Scientist: The target is a bacterial toxin, or possibly one domain of it: MPPPKIYNWNADKNQLLLKERGISFERIVFEISLGNELDVVLHPNQEKYPGQMISMVEVDGYICAVPFVETDSEIFLKTIIPSRKATKTYRSKS

The starting nanobody, numbered sequentially along its chain, is: QVQLQESGGGLVQAGGSLRLSCAASRSIDDFRYFNWYRQPPGMQRELVATISRAGSGSYADSVKGRFTISRDRARNTVYLQMNSLKPEDTGVYYCNAREYSPYLGTLLTYWGQGTQVTVSS

Co-folded model of the target and the binder:
């Protein structure tokens, strides 16, 4: 049985996101645990971004695109991108 | 404990089609997403298609327009329809799934054993 994977991220990036956007990776993981991940898609350019996927997470009525990669031991969250385009897309699917 | 079992691989001529199946031992609605990966001979495993819990499919550029990921909730099965197959599509195809696991505080990932696809010229 493979071991469970943990969420991880770059700590400096997390602090920057918190400072500049008021949102952290911990908040993203919390919202996912509450069922607020509305979709997951892969990055279409797998040659340039191998293994990269994008989680669409609702936070305070807004949709954040959260690119991530899965390794053998972790789910590594790359950044948090609040997105008007994604908000429009996923609001119509509610 | 969850089991994923792939089937549907085989030998096919270039230009042909195959449909792979990934049968889950539990409701597929319990999972965050399912992926299809492939491992070409002598190469690393690569992600080719994802279907989310919302039912949307997404694809790597190398297979877009040729492959379709889908699911049948009643049969707890995820499919990969592969059309216009090329010799470059040869490899072992793996299904994987990620569940939400509130008890562990972490994420669980399940892999199938793989099914061989060989595309001859």
């Amino acid at each position: 049985m493979p071991p469970p994977k943990i969420y991880n991220w770059n700590a400096d990036k997390n602090q920057l996101l918190l400072k500049e956007r008021g949102i952290s990776f911990e908040r993203i993981v919390f919202e996912i645990s509450l069922g607020n991940e509305l979709d997951v898609v892969l990055h279409p350019n797998q040659e340039k971004y191998p293994g990269q996927m994008i989680s669409m997470v609702e936070v305070d009525g807004y949709i954040c695109a959260v690119p991530f990669v899965e390794t053998d031991s972790e789910i590594f969250l790359k950044t948090i991108i609040p997105s008007r385009k994604a908000t429009k897309t996923y609001r119509s699917k509610s | 404990q969850v089991q994923l079992q792939e089937s549907g691989g085989g030998l096919v001529q270039a230009g042909g089609s195959l449909r792979l199946s990934c049968a889950a031992s539990r409701s597929i609605d319990d999972f965050r997403y399912f992926n299809w990966y492939r491992q070409p001979p002598g190469m690393q495993r690569e992600l080719v298609a994802t279907i989310s819990r919302a039912g949307s499919g997404s694809y790597a550029d190398s297979v877009k327009g040729r492959f379709t990921i889908s699911r049948d909730r009643a049969r707890n099965t995820v499919y990969l329809q592969m059309n216009s197959l090329k010799p470059e599509d040869t490899g072992v195809y793996y299904c994987n799934a990620r569940e939400y696991s509130p008890y562990l505080g972490t994420l669980l990932t399940y892999w199938g054993q793989g099914t061989q696809v060989t595309v001859s010229s």

All structures and changes in binding here are computed, not measured.

Does arginine in place of the binder's Asn35 in CDR1, with histidine in place of Tyr59 in CDR2, strengthen binding?

Colleague: No, predicted binding gets much weaker, so the starting design remains the current lead. Asn35 rests against the target's Met53, while Tyr59 only grazes its Leu42 and Pro44. The variant cannot be placed reliably. A long, charged arginine may fit poorly against methionine, but either mutation could be responsible.

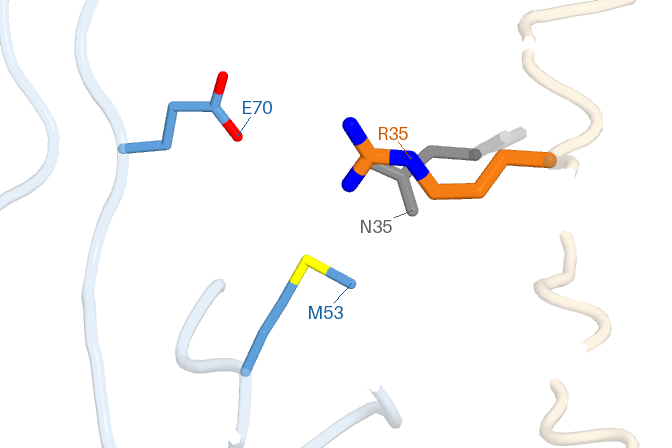
Arginine in place of Asn35 near the target's Met53 and Glu70, with the old side chain gray, the new one orange and target residues blue. These views use one predicted model apiece and draw its polar contacts as dashes; the discussion ignores those that don't recur across predictions.

Scientist: Would methionine in place of Tyr100, in CDR3, mature affinity?

Colleague: Yes, predicted affinity improves, and this becomes the current lead. The tyrosine touches the target's Ile32 and hydrogen-bonds to its Glu37, whereas methionine holds no consistent contact. The binder's Ser52 settles against the target's Asp39, but the contacts don't really explain the gain.

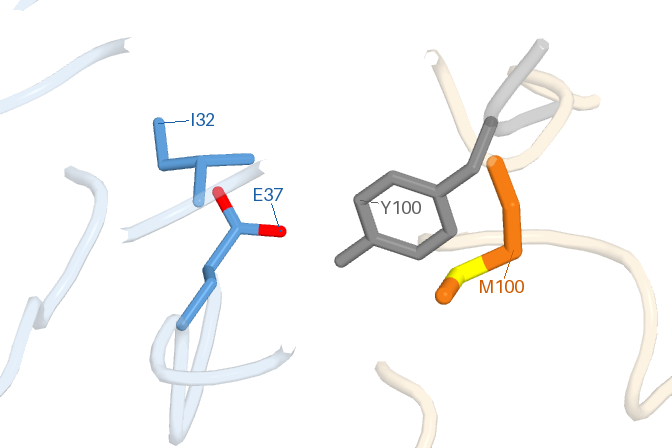
Methionine in place of Tyr100, with the target's Ile32 and Glu37.

Scientist: Does alanine in place of Leu107, also in CDR3, improve or worsen binding?

Colleague: It improves predicted binding and joins Met100 in the current lead. Leucine lies against the target's Lys5, Tyr7 and Ile75. Alanine keeps only the Tyr7 packing, but the backbone hydrogen bond to Lys5 survives. Perhaps that backbone pairing matters most, and a small side chain lets it sit comfortably.

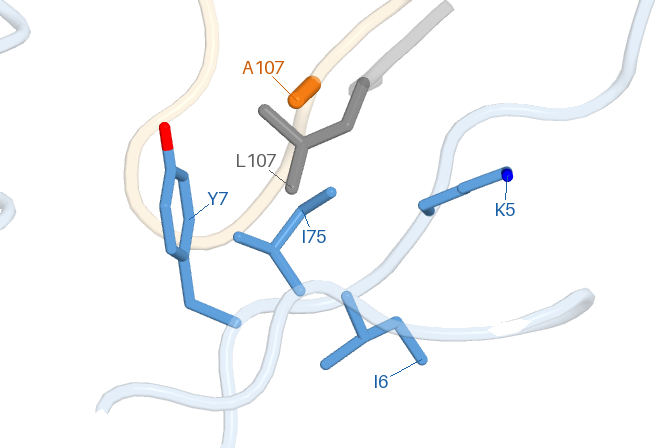
Alanine in place of Leu107, with the target's Lys5, Ile6, Tyr7 and Ile75.

Scientist: Would lysine in place of Tyr33, in CDR1, hurt the binder's grip?

Colleague: Yes, it is predicted to weaken binding greatly. The tyrosine ring covers the target's Val40 and Met53, and with lysine no reliable pose emerges. A flexible, charged chain is probably a poor substitute for a ring on this hydrophobic patch.

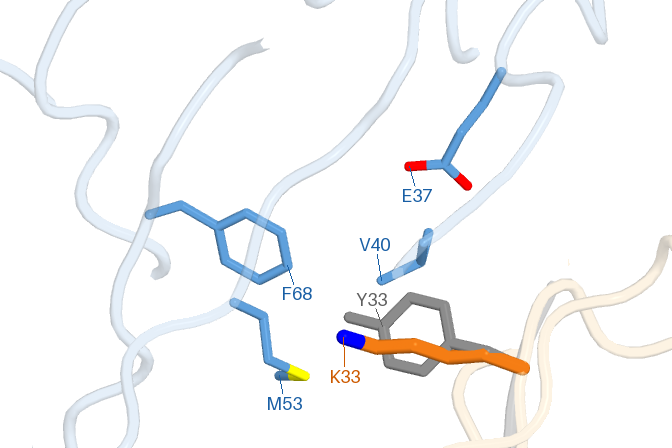
Lysine in place of Tyr33, laid onto the earlier design's pose, with the target's Glu37, Val40, Met53 and Phe68.

Scientist: Tell me if histidine in place of Arg32 in CDR1, with leucine in place of Arg53 in CDR2, compromises binding.

Colleague: Yes, predicted binding is compromised. Arg32 forms a salt bridge with the target's Glu37, hydrogen-bonds to its Tyr7 and leans on its Ile32. Histidine, shorter and mostly uncharged, manages only a hydrogen bond to Glu37. Neither residue at binder position 53 makes lasting contact, so histidine is the likelier cause, though it isn't isolated.

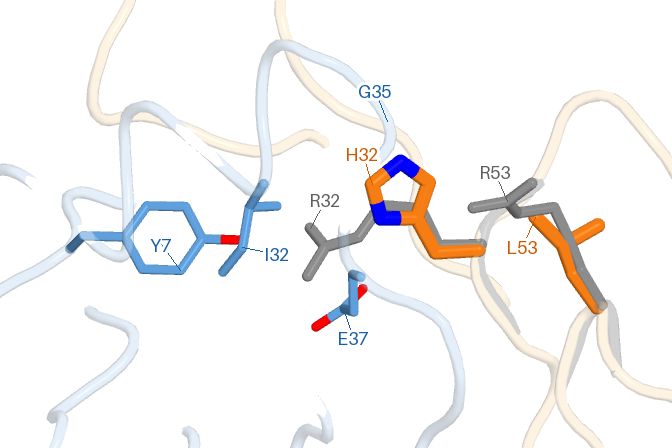
Histidine in place of Arg32 and leucine in place of Arg53, with the target's Tyr7, Ile32, Gly35 and Glu37.

Scientist: Does asparagine in place of Tyr33, with methionine in place of Ser58 in CDR2, give better affinity than the current lead has?

Colleague: No, predicted affinity is far poorer, with no dependable pose. Asparagine removes the ring from the target's Val40 and Met53. Ser58 sits against the target's Val41 and hydrogen-bonds to its Leu42 backbone, and methionine has no hydroxyl to offer. Either loss might be enough.

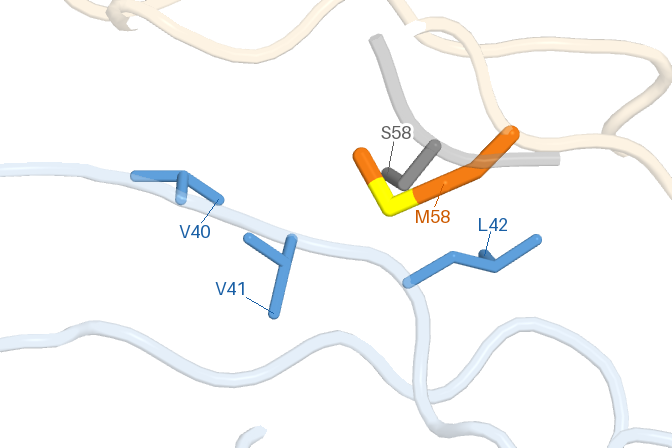
Methionine in place of Ser58, with the target's Val40, Val41 and Leu42.

Scientist: Does glycine in place of Ser58, by itself, strengthen binding?

Colleague: No, modelled binding gets much weaker. Glycine loses the Val41 contact and the hydrogen bond, and only brushes the target's Leu42. The binder's Leu47, Thr50 and Ser52 also lose some packing, suggesting that this serine helps seat CDR2 along the target's strand.

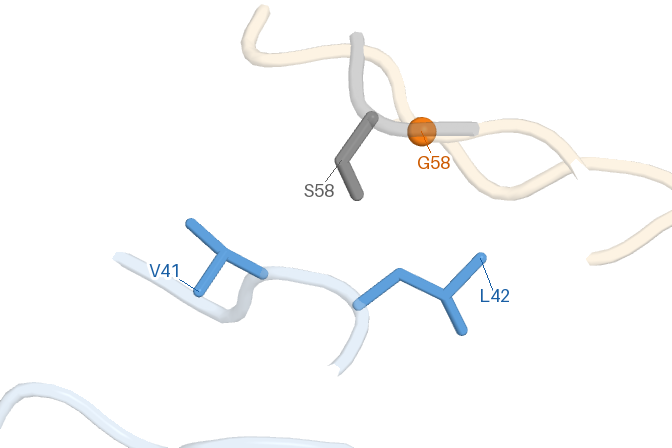
Glycine in place of Ser58, with the target's Val41 and Leu42.

Scientist: Would valine in place of Ser52 in CDR2, with phenylalanine in place of Tyr110 in CDR3, mature affinity?

Colleague: No, predicted affinity erodes sharply, and the pose becomes uncertain. Ser52 hydrogen-bonds to the target's Asp39 and touches its Val40, while Tyr110 rests on its Pro2. Phenylalanine keeps a ring, but valine cannot hydrogen-bond to a carboxylate, so I suspect the valine more.

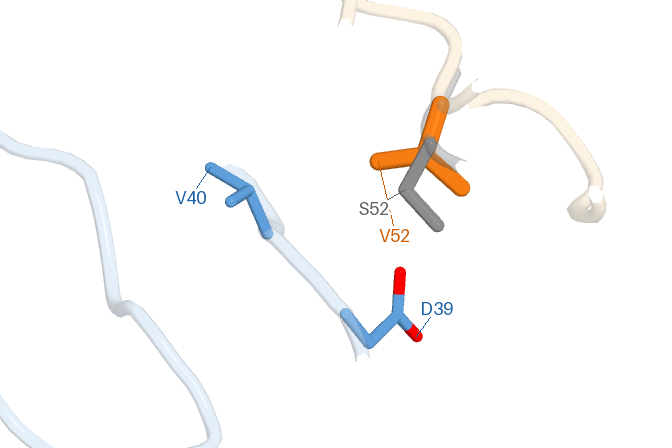
Valine in place of Ser52, with the target's Asp39 and Val40.

Scientist: Does lysine in place of Arg53, with asparagine in place of Thr109 in CDR3, improve or worsen binding?

Colleague: Neither; the prediction looks neutral, and the current lead stays. Lysine, like arginine, finds no regular partner. Thr109 skims the target's Pro2 and Glu70, while asparagine touches its Lys5 instead. These mild swaps seem to disturb nothing essential.

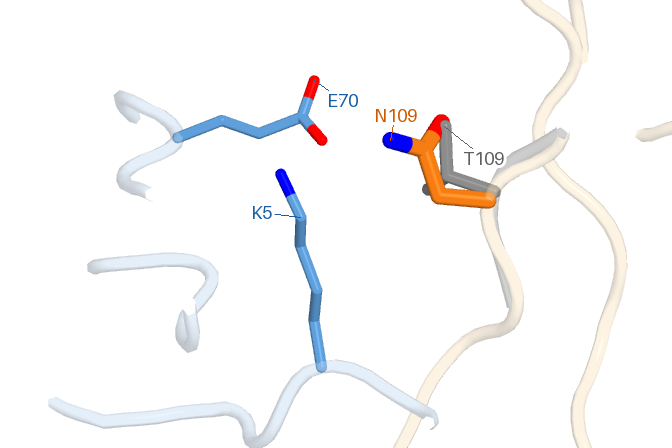
Asparagine in place of Thr109, with the target's Lys5 and Glu70.

Scientist: Would lysine in place of Arg32, with threonine in place of Tyr33, hurt the grip?

Colleague: Yes, the expected grip is much weaker. Lysine preserves the salt bridge to the target's Glu37 and the hydrogen bond to its Tyr7, but leaves its Ile32. Threonine reaches the target's Val40 but not Met53. With the polar bonds intact, lost hydrophobic cover is a plausible cause, though both mutations reduce it.

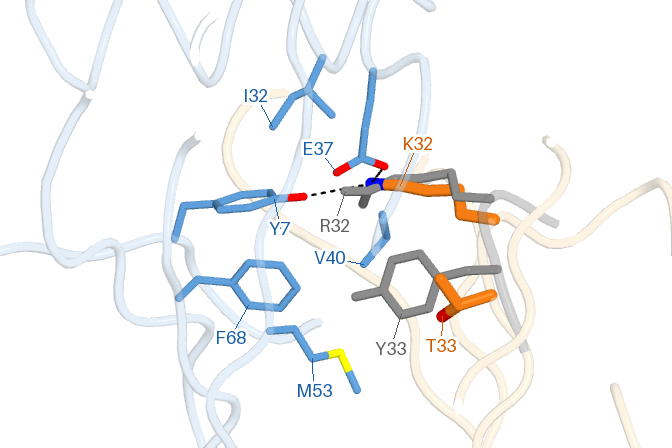
Lysine in place of Arg32 and threonine in place of Tyr33, with the target's Tyr7, Ile32, Glu37, Val40, Met53 and Phe68.

Scientist: Tell me if proline in place of Leu108, in CDR3, compromises binding.

Colleague: Yes, predicted binding suffers. Leucine nestles against the target's Pro4, and proline loses that contact. The backbone hydrogen bond from the binder's Gly105 to the target's Tyr7 also goes, so the rigid proline may bend this stretch out of alignment.

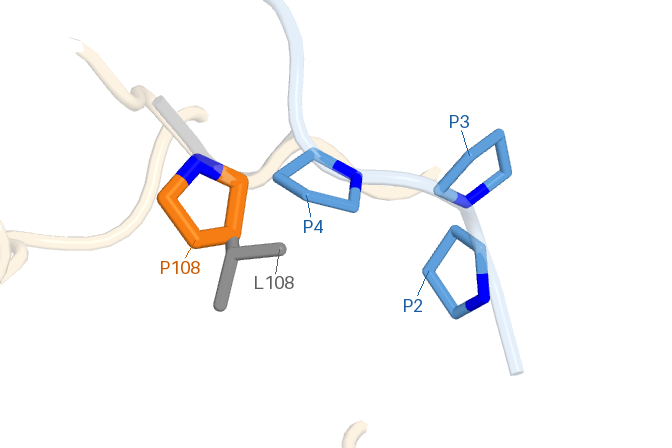
Proline in place of Leu108, with the target's Pro2, Pro3 and Pro4.

Scientist: Does aspartate in place of Ser101, with leucine in place of Gly105, both in CDR3, give better affinity than the current lead has?

Colleague: Yes, predicted affinity is better, and both enter the current lead. Position 101 has no steady contact before or after. Leucine gives up glycine's backbone hydrogen bond to the target's Tyr7 but reaches Val29 on a target helix. The binder's Met100 now meets Tyr7, and its Thr106 meets the target's Lys5 and Ile6. Broader packing may explain the gain, but neither mutation can take sole credit.

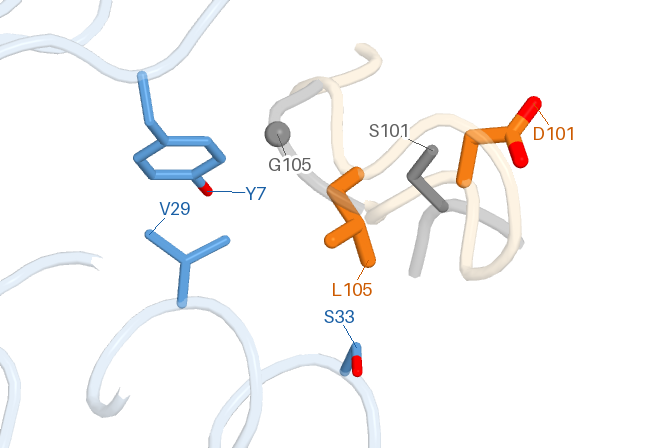
Leucine in place of Gly105 and aspartate in place of Ser101, with the target's Tyr7, Val29 and Ser33.

Scientist: Does aspartate in place of Ser56 in CDR2, with glycine in place of Thr106 in CDR3, strengthen binding?

Colleague: No, computed binding gets weaker. Ser56 has no stable partner in the current lead, and aspartate only grazes the target's Lys93. Thr106 lies along the target's Pro4, Lys5 and Ile6, whereas glycine scarcely reaches Pro4. Lost packing and a looser loop could account for it, though the aspartate may contribute.

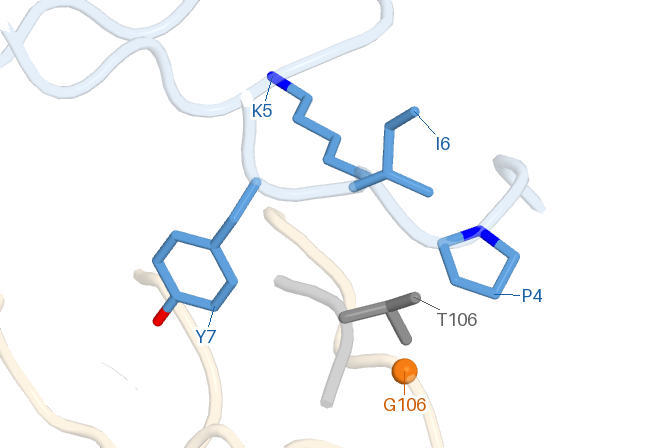
Glycine in place of Thr106, with the target's Pro4, Lys5, Ile6 and Tyr7.

Scientist: Would valine in place of Thr106 mature affinity?

Colleague: No, predicted affinity stays flat, so threonine stays. Valine has nearly the same branched shape and still touches the target's Pro4 and Ile6, though not Lys5. Shape appears to count for more here than the hydroxyl.

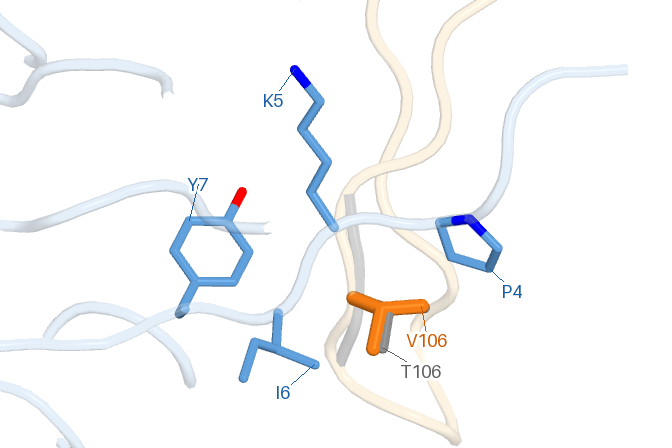
Valine in place of Thr106, with the target's Pro4, Lys5, Ile6 and Tyr7.

Scientist: Does glutamine in place of the binder's Leu105 improve or worsen binding?

Colleague: Neither; it is predicted to be neutral, and leucine is retained. Glutamine also rests on the target's Val29, so a side chain with enough reach may suffice, even with a polar tip.

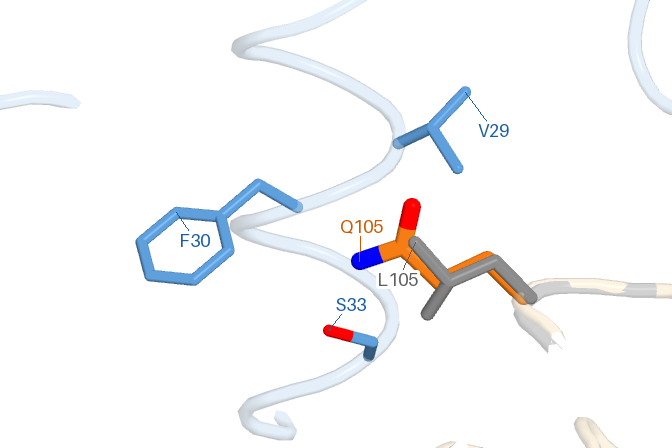
Glutamine in place of Leu105, with the target's Val29, Phe30 and Ser33.

Scientist: Would methionine in place of Tyr33, with valine in place of Thr109, hurt the grip?

Colleague: Yes, it would weaken predicted binding. Methionine keeps the target's Val40 but misses its Met53, which the binder's Thr50 also loses. Valine trades threonine's glancing contacts for packing on the target's Lys5. Uncovering Met53 may be the cost, although the pairing leaves that open.

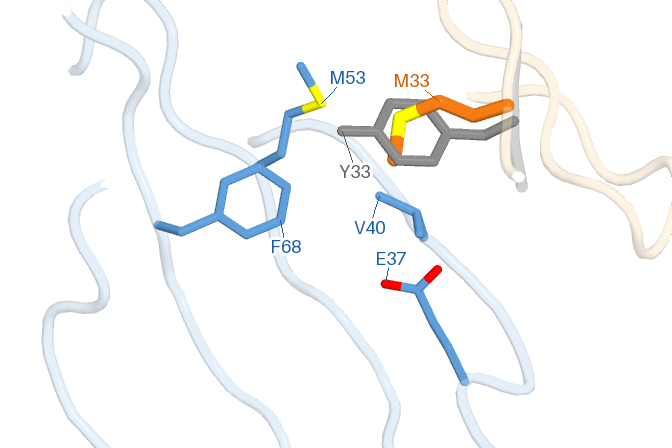
Methionine in place of Tyr33, with the target's Glu37, Val40, Met53 and Phe68.

Scientist: Tell me if isoleucine in place of Tyr33, alone, compromises binding.

Colleague: Yes, severely, in the prediction. Isoleucine still touches the target's Val40 and Met53, so those contacts don't explain the drop. Given the other replacements here, I infer that the tyrosine's broad, flat shape matters beyond simply being hydrophobic.

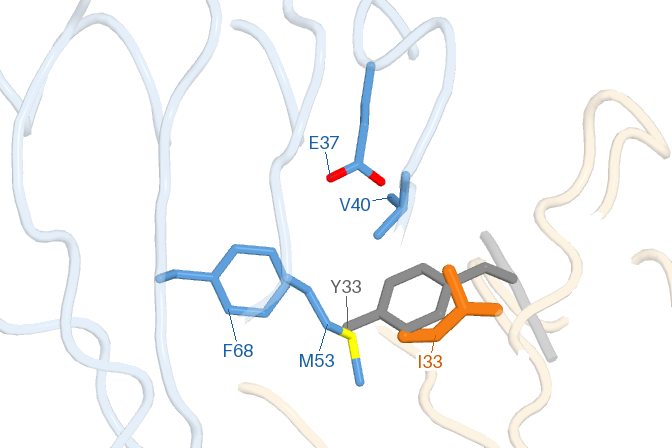
Isoleucine in place of Tyr33, with the target's Glu37, Val40, Met53 and Phe68.

Scientist: Does phenylalanine in place of Tyr59 give better affinity than the current lead has?

Colleague: No, predicted affinity is about equal, and tyrosine stays. Both rings only skim the target's Leu42 and Pro44, so the hydroxyl seems dispensable.

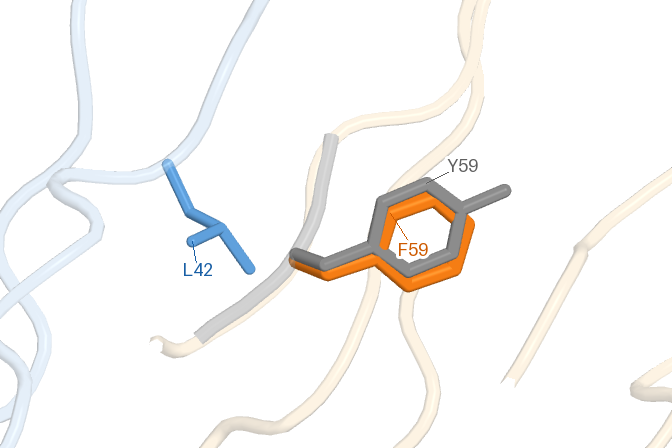
Phenylalanine in place of Tyr59, with the target's Leu42.

Scientist: Does arginine in place of Ser52, with leucine in place of Ser58, strengthen binding?

Colleague: No, predicted binding is far weaker, and the binder shifts to a different pose. The serines' hydrogen bonds to the target's Asp39 and Leu42 disappear. Arginine bonds instead to the target's Asn36 and Leu34 backbone, while leucine brushes its Gly35, Asn36 and Leu38. The original fit probably has no room for this much bulk.

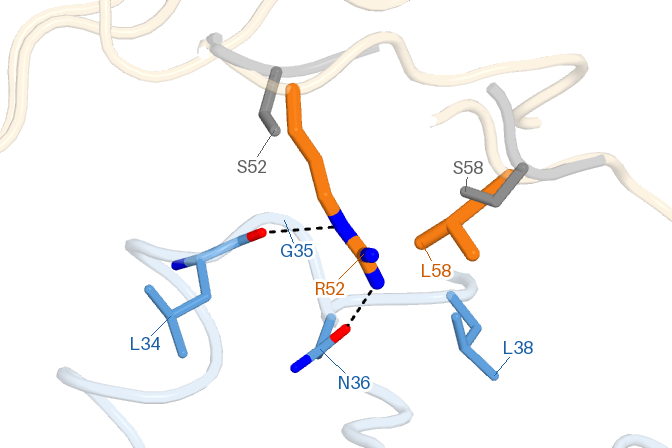
Arginine in place of Ser52 and leucine in place of Ser58, with the old binder laid onto the new pose, beside the target's Leu34, Gly35, Asn36 and Leu38.

Scientist: Which design is best overall?

Colleague: The one carrying Met100, Asp101, Leu105 and Ala107, all in CDR3. It is predicted to bind far better than the starting design, with a confidently modelled interface.

Its sequence is: QVQLQESGGGLVQAGGSLRLSCAASRSIDDFRYFNWYRQPPGMQRELVATISRAGSGSYADSVKGRFTISRDRARNTVYLQMNSLKPEDTGVYYCNAREMDPYLLTALTYWGQGTQVTVSS

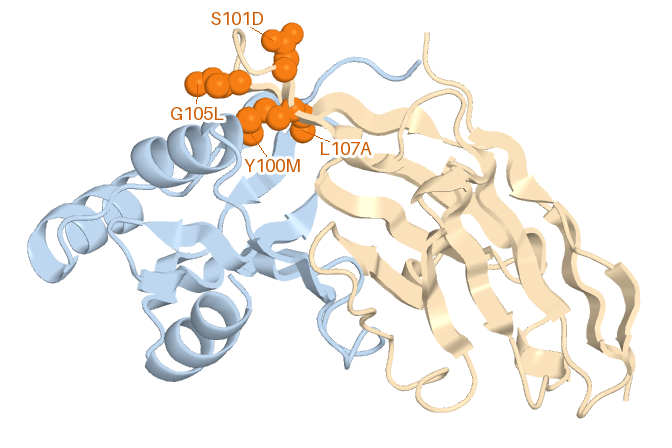
The final complex, with the target pale blue, the binder pale orange and side chains that differ from the start as orange spheres.

Scientist: So what does this target want from a binder?

Colleague: The predictions favor keeping the CDR1 and CDR2 anchors. The binder's Tyr33 covers the target's Val40 and Met53, and its Arg32 offers a long, positive side chain to the target's Glu37 and Tyr7. Small hydroxyl-bearing residues suit binder positions 52 and 58, bonding to the target's Asp39 and Leu42 backbone.

In CDR3, they favor methionine over tyrosine at 100, a small alanine at 107 with its backbone paired to the target's Lys5, and leucine at 108 against the target's Pro4. Threonine or valine serves at 106, and leucine or glutamine at 105 reaches the target's Val29, both assessed alongside the binder's Asp101.

They argue against nonaromatic residues at binder position 33, glycine at 58 and proline at 108. On less certain evidence from paired mutations, they also disfavor bulk at 35, 52 or 58, histidine at 32 and glycine at 106.